Engineer: The target is the tail assembly chaperone protein from Caudoviricetes, and this may be one domain of it: MQEQKVVTIKGKDYTVQFPNVGQYYQIEVNKQRLSGGYYNTLLQNPTVSASNALDAIDIEATLSVICPQLLRDLKVGSLSELGLQDFQELRKIYLEQIFPFLKEGYDLLKS
The baseline is a nanobody, numbered straight along the chain: QVQLQESGGGLVQAGGSLRLSCAASGNPYLLNWMGWYRQAPGKEREFVAAINNVGSTNYADSVKGRFTISRDNAKNTVYLQMNSLKPEDTAVYYCASYNGFYWGQGTQVTVSS
Every structure and outcome here is computed, not measured, so the binding effects are forecasts that may prove wrong.

Engineer: The first candidate carries two mutations: arginine in place of Trp33 in CDR1, and aspartate in place of Ser56 in CDR2. Does the pair reduce the binder's affinity for the target?

Analyst: No, predicted affinity increases, so both mutations carry forward. Trp33 hydrogen-bonds to target Asp55 and lies against Asp55, Arg91 and Leu95. Arg33 keeps the contact with Arg91 and Leu95 and forms a salt bridge with Asp55. That charge pairing probably helps, despite the nearby positive charge of Arg91. Ser56 has no steady contact, and Asp56 only grazes target Asn52. The two mutations aren't tested apart.

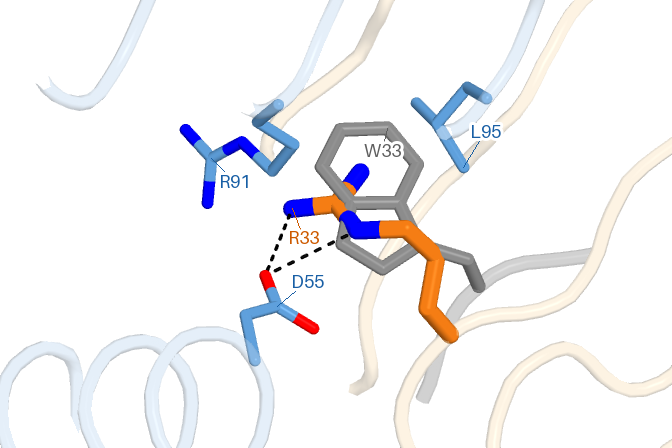
Arginine in place of Trp33, with the old side chain in gray, the new one in orange and target residues Asp55, Arg91 and Leu95 in blue. Each close-up shows one of several predicted models, with close polar atoms joined by dashes; a bond that most other predictions lack is treated as absent in the text.

Engineer: Next, histidine in place of Asn52 in CDR2, with lysine in place of Ala96 in CDR3. Would you keep this variant or drop it?

Analyst: Drop it; predicted binding suffers badly. In the baseline, Asn52 lightly touches target Ser51, while Ala96 sits against Phe99. With both mutations, the model can't place the binder reliably, so there are no new contacts to read. Putting a bulky, charged lysine where a small residue meets an aromatic ring is a plausible cause, but the histidine could share the blame.

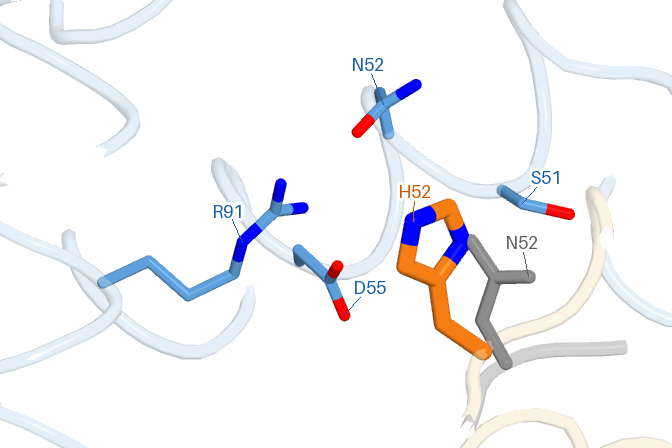
Histidine in place of Asn52, laid onto the earlier design's pose, with target residues Ser51, Asn52, Asp55 and Arg91.

Engineer: Now three together: histidine in place of Tyr29 in CDR1, lysine in place of Val54 in CDR2, and proline in place of Ser97 in CDR3. Is this a stronger binder than the baseline?

Analyst: No, it is predicted to be far weaker, and again no dependable placement emerges. Tyr29 rests on target Asn40 and Gln44, Val54 fits against Pro46, Thr47 and Val48, and Ser97 has only slight contact with Phe99. Lysine is a poor match for the largely nonpolar patch that Val54 covers, which may contribute. The trial can't say which mutation does the damage.

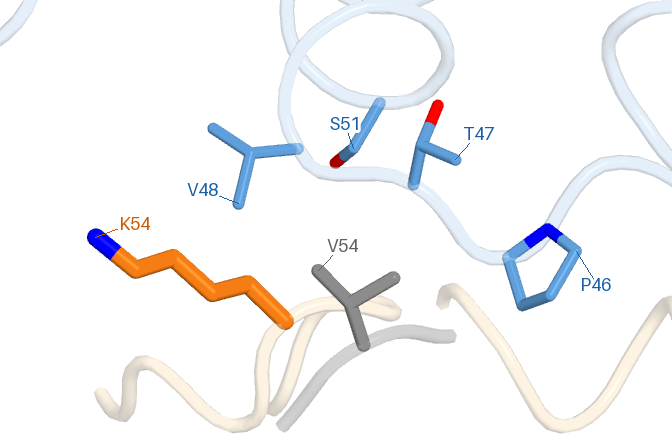
Lysine in place of Val54, with target residues Pro46, Thr47, Val48 and Ser51.

Engineer: A single mutation this time: glutamate in place of Phe101 in CDR3. Is it going to bind the target worse?

Analyst: Yes, much worse, by the prediction. Phe101 nestles among target Phe99, Leu102 and Tyr106. With glutamate, the modelled complex has no trustworthy arrangement. The likely reason is that a negative charge is a poor substitute for a greasy ring in a nonpolar, aromatic setting. Since nothing else changes, the loss belongs to this mutation.

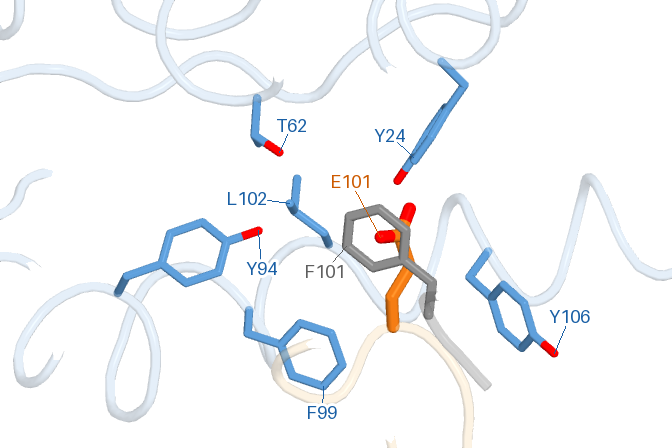
Glutamate in place of Phe101, laid onto the earlier design's pose, with target residues Tyr24, Thr62, Tyr94, Phe99, Leu102 and Tyr106.

Engineer: Staying in CDR3, take phenylalanine in place of Tyr98. Would that be a stronger or a weaker candidate?

Analyst: Stronger, the prediction says, so Phe98 joins the baseline. Both side chains sit against target Leu95 and Phe99; the difference is the lost hydroxyl, which has no recorded hydrogen bond to the target. A less polar ring may simply suit these nonpolar neighbours better. Binder Asn53 loses its contact with Pro46, but the overall ranking still improves.

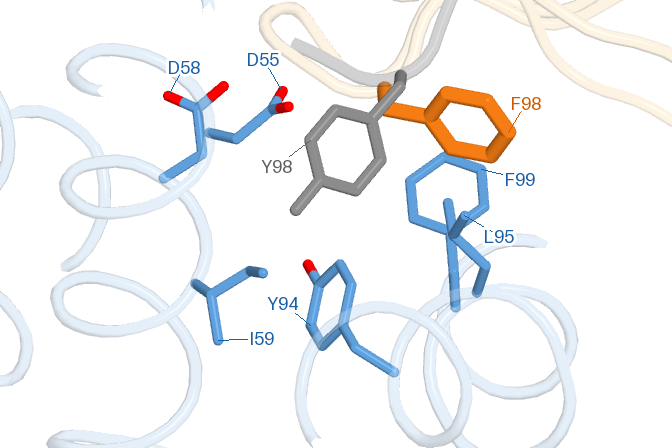
Phenylalanine in place of Tyr98, with target residues Asp55, Asp58, Ile59, Tyr94, Leu95 and Phe99.

Engineer: With Arg33 now in the baseline, what about glutamine in its place, plus serine in place of Asn53 in CDR2? Does that reduce affinity?

Analyst: Yes, predicted affinity falls sharply. Arg33 has a salt bridge with target Asp55 and broad contact with Asp55, Arg91 and Leu95; Gln33 only brushes those residues. Ser53 retains the hydrogen bond to target Ser51 that Asn53 makes. The missing charge at position 33 is therefore the likelier cause, though the mutations come as a pair.

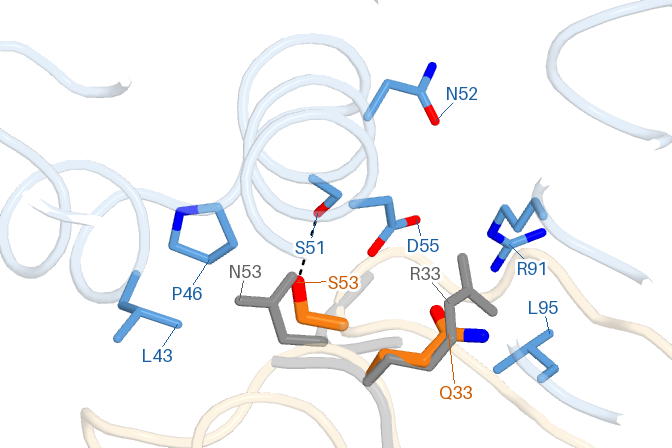
Glutamine in place of Arg33 and serine in place of Asn53, with target residues Leu43, Pro46, Ser51, Asn52, Asp55, Arg91 and Leu95.

Engineer: Back to position 52, with tyrosine in place of Asn52 alone. Keep it or drop it?

Analyst: Either way; predicted binding doesn't shift, so the baseline keeps Asn52. Asn52 has slight contact with target Ser51, and Tyr52 has equally light contact with Asp55 and Leu95. The binder settles differently: Arg33 gains a salt bridge with Asp58, while Asn32 loses its contacts with Ser51 and Leu54. Those changes may roughly cancel.

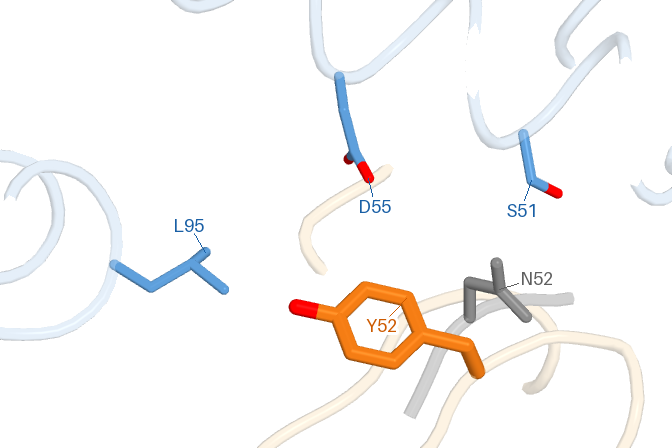
Tyrosine in place of Asn52, with target residues Ser51, Asp55 and Leu95.

Engineer: The next candidate combines arginine in place of Asn32 in CDR1, glycine in place of Val54 in CDR2, and serine in place of Asn99 in CDR3. Is it a stronger binder than the baseline?

Analyst: Yes, far stronger by prediction, and all three mutations carry forward. Asn32 touches target Ser51 and Leu54. Arg32 reaches Leu43, Leu54 and Asp55, forms salt bridges with Asp55 and Asp58, and still hydrogen-bonds to the backbone of Ser51. Gly54 gives up Val54's contacts with Pro46, Thr47 and Val48, but its own backbone hydrogen-bonds to Ser51. Ser99 loses Asn99's backbone hydrogen bond to Lys31. The new charge pairing is a likely contributor, but the whole pose shifts and the gain can't be divided among the mutations.

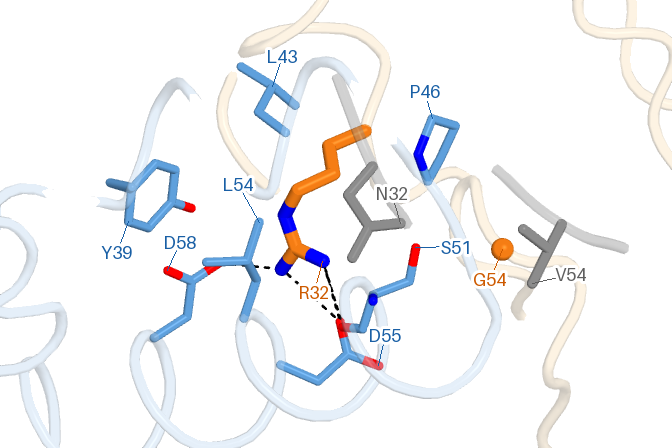
Arginine in place of Asn32 and glycine in place of Val54, with target residues Tyr39, Leu43, Pro46, Ser51, Leu54, Asp55 and Asp58.

Engineer: On that new baseline, try lysine in place of Arg32, aspartate in place of Gly54 and tyrosine in place of Phe101. Is this going to bind the target worse?

Analyst: Yes, far worse, as modelled, with no reliable placement. Lysine keeps the positive charge of Arg32, so charge alone evidently doesn't rescue the combination. Aspartate adds a side chain and a negative charge where Gly54 has neither, and tyrosine adds a polar group where Phe101 meets Phe99, Leu102, Lys103 and Tyr106. Which change matters most remains open.

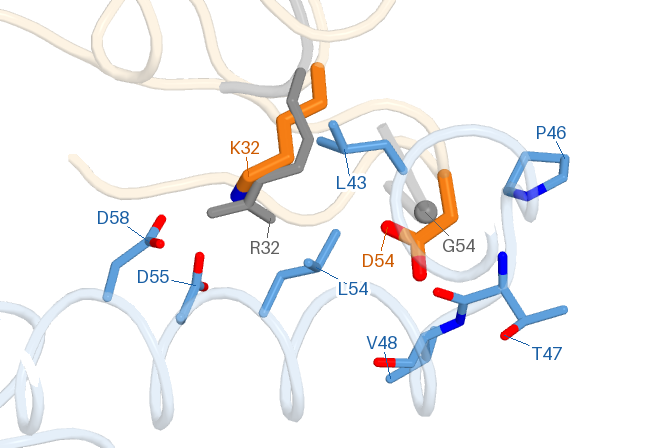
Lysine in place of Arg32 and aspartate in place of Gly54, with target residues Leu43, Pro46, Thr47, Val48, Leu54, Asp55 and Asp58.

Engineer: Then leucine in place of Asn53, on its own. Stronger or weaker?

Analyst: Weaker, according to the prediction, though not as drastically as the last one. Asn53 touches target Pro46 and hydrogen-bonds to Ser51. Leu53 keeps the first contact but, being nonpolar, can't make the second. Arg32 also loses its hydrogen bond to the Ser51 backbone and its packing against Asp55. The lost polar contacts probably explain the drop.

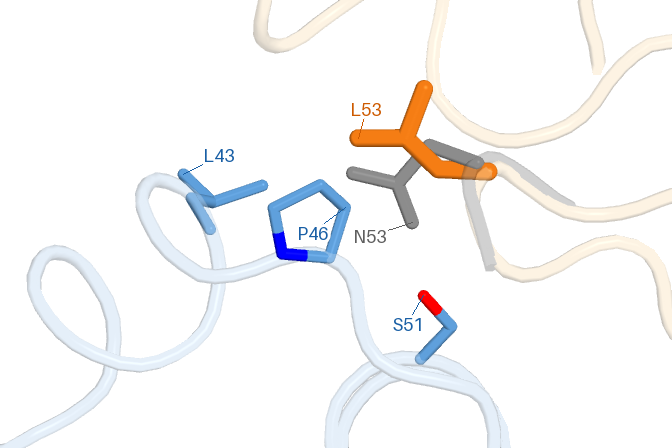
Leucine in place of Asn53, with target residues Leu43, Pro46 and Ser51.

Engineer: Next, asparagine in place of Arg33, alanine in place of Gly54, and tryptophan in place of Tyr102 in CDR3. Does this set reduce affinity?

Analyst: Yes, and the predicted loss is large. Asn33 hydrogen-bonds to target Asp55 and Arg91 but, being uncharged, can't replace Arg33's salt bridge with Asp55. Ala54 gains contact with Val48 while the backbone hydrogen bond to Ser51 disappears. Trp102, like Tyr102, stays at the margin. The lost salt bridge is a reasonable suspect, but no mutation is isolated.

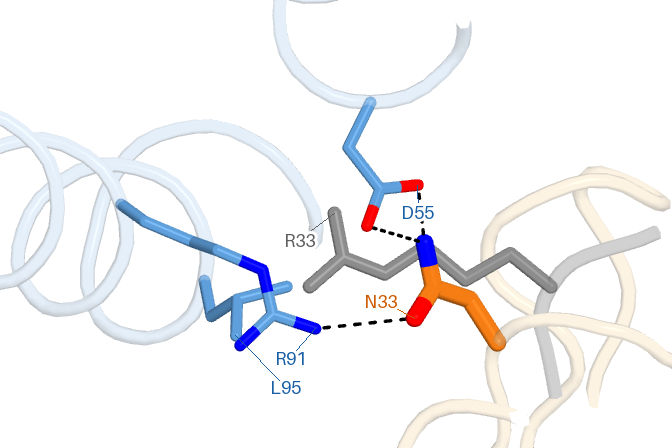
Asparagine in place of Arg33, with target residues Asp55, Arg91 and Leu95.

Engineer: Position 54 again, now with glutamate in place of Gly54 and nothing else. Keep or drop?

Analyst: Drop it; binding is expected to suffer heavily. Glu54 looks busy: it meets target Val48 and hydrogen-bonds to Asn52 and the backbone of Ser49. Yet Gly54's backbone hydrogen bond to Ser51 is gone, and so are Arg32's contact with Leu43 and Tyr29's hydrogen bond to Lys31. A larger, charged side chain may disturb these neighbours, at a cost its own contacts don't repay.

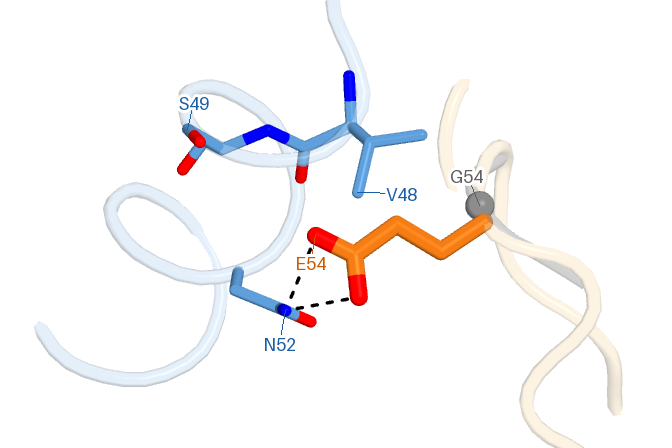
Glutamate in place of Gly54, with the old binder laid onto the new pose and target residues Val48, Ser49 and Asn52.

Engineer: Three more: tyrosine in place of Ala50 in CDR2, with tryptophan in place of Phe98 and leucine in place of Phe101. Is this stronger than the baseline?

Analyst: No, predicted to be equivalent, so the baseline stays. Tyr50 adds a hydrogen bond to target Asp55 and contact with Arg91, beyond Ala50's contact with Leu95. Trp98 keeps Leu95, loses Phe99 and spreads across Asp55, Asp58, Ile59, Arg91 and Tyr94. Leu101 retains all of Phe101's contacts, as a nonpolar side chain might. The contacts don't explain why the extra reach brings no gain; individual effects could be offsetting one another.

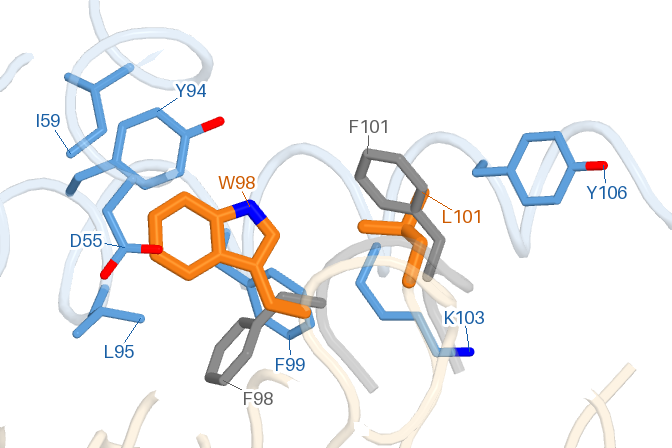
Tryptophan in place of Phe98 and leucine in place of Phe101, with target residues Asp55, Ile59, Tyr94, Leu95, Phe99, Lys103 and Tyr106.

Engineer: What about serine in place of Arg32, valine in place of Ala50 and leucine in place of Asn53? Is it going to bind worse?

Analyst: Yes, much worse in the prediction, and the binder's position can't be modelled with confidence. Serine is short and uncharged, so it can't supply Arg32's salt bridges to target Asp55 and Asp58, a probable part of the loss. Leucine at 53 already ranks worse alone. Valine's share, next to Leu95, is unknown.

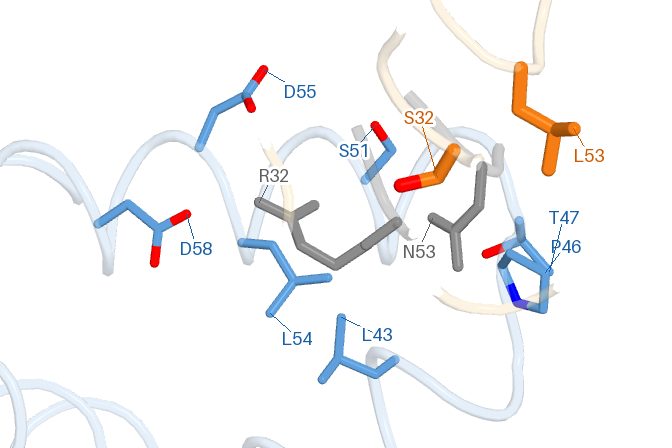
Serine in place of Arg32 and leucine in place of Asn53, with target residues Leu43, Pro46, Thr47, Ser51, Leu54, Asp55 and Asp58.

Engineer: Now serine in place of Tyr29, methionine in place of Asn53 and tyrosine in place of Asp56. Stronger or weaker?

Analyst: Weaker, by a wide predicted margin. Tyr29 hydrogen-bonds to target Lys31 and rests on Tyr39; Ser29 merely skims Leu43. Met53 loses the hydrogen bond to Ser51. In the current pose Asp56 has a salt bridge with Arg91 and hydrogen bonds to Asn52 and Gln88, whereas Tyr56 touches all of them without those polar links. Losing the negative charge opposite Arg91 may hurt, but the blame can't be split.

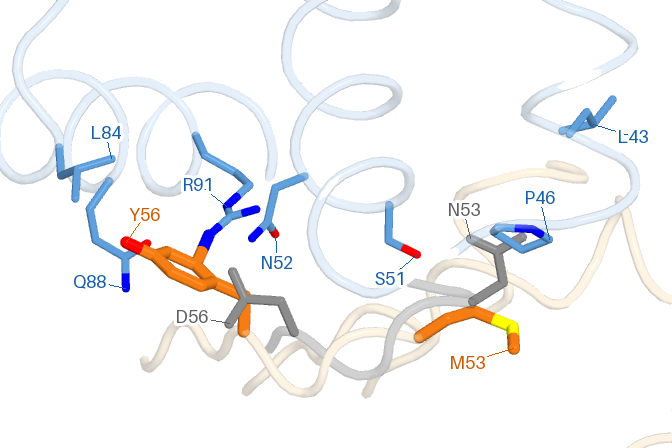
Tyrosine in place of Asp56 and methionine in place of Asn53, with target residues Leu43, Pro46, Ser51, Asn52, Leu84, Gln88 and Arg91.

Engineer: And leucine in place of Gly54, with tryptophan in place of Tyr59 at the end of CDR2? Does that reduce affinity?

Analyst: Yes, predicted affinity drops steeply. Leu54 covers target Pro46, Thr47 and Val48, but Gly54's backbone hydrogen bond to Ser51 is lost, and Arg32 loses contacts with Ser51 and Asp55. Trp59 has the same faint contact with Lys92 as Tyr59. The larger side chain at 54 is the likelier culprit, though the pair isn't separated.

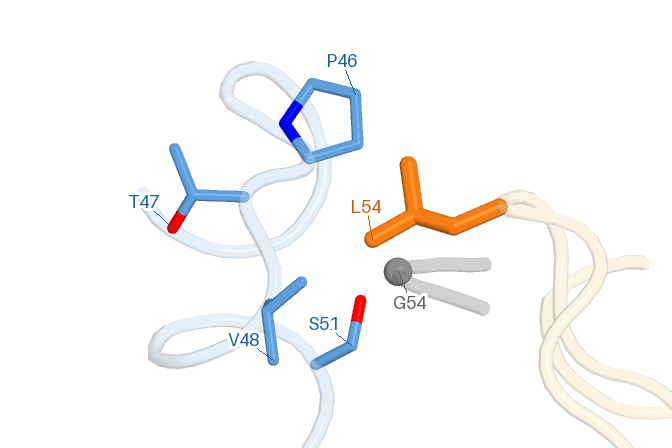
Leucine in place of Gly54, with target residues Pro46, Thr47, Val48 and Ser51.

Engineer: So which design finishes as the overall best?

Analyst: The one with Arg32, Arg33, Gly54, Asp56, Phe98 and Ser99, predicted to bind far better than the starting nanobody: QVQLQESGGGLVQAGGSLRLSCAASGNPYLLRRMGWYRQAPGKEREFVAAINNGGDTNYADSVKGRFTISRDNAKNTVYLQMNSLKPEDTAVYYCASFSGFYWGQGTQVTVSS

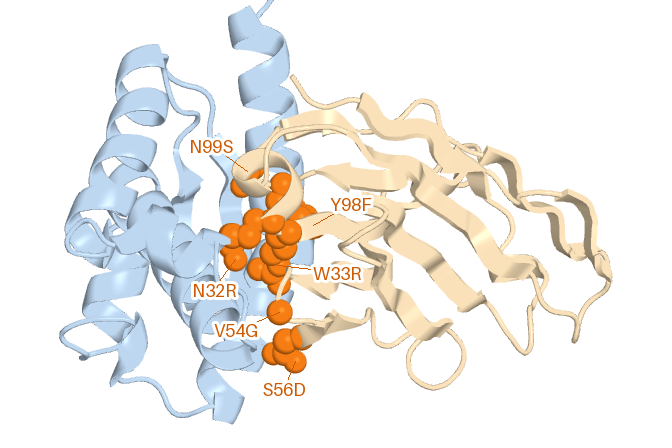
The whole final complex, with the target in pale blue, the binder in pale orange and the side chains that differ from the start as orange spheres.

Engineer: What does this target want from a binder?

Analyst: The predictions favor positive charge in CDR1, facing the target's acidic Asp55 and Asp58. Arginine suits positions 32 and 33; every replacement tried for either ranks far worse, always alongside other mutations. Lysine at 32 is among them, so a positive charge may not be enough.

In CDR2, they favor glycine at 54. Glutamate fails there alone, and alanine, aspartate and leucine fail in combinations, so avoid adding a side chain. Keep a polar asparagine at 53, since leucine alone costs binding. Aspartate at 56 suits Arg91, though its benefit is never isolated. Position 52 tolerates tyrosine.

In CDR3, favor nonpolar, aromatic side chains against Leu95 and Phe99. Phenylalanine beats tyrosine at 98, and tryptophan there is tolerated in a neutral combination. Position 101 needs a greasy side chain: phenylalanine works, leucine appears in that same neutral set, and glutamate is strongly disfavored. Tyr29 looks worth keeping, but its replacements come only in mixed sets, and the value of Ser99 is unresolved.

Finally, don't judge a mutation by its new contacts alone. Glutamate at 54 gains several and still ranks far worse.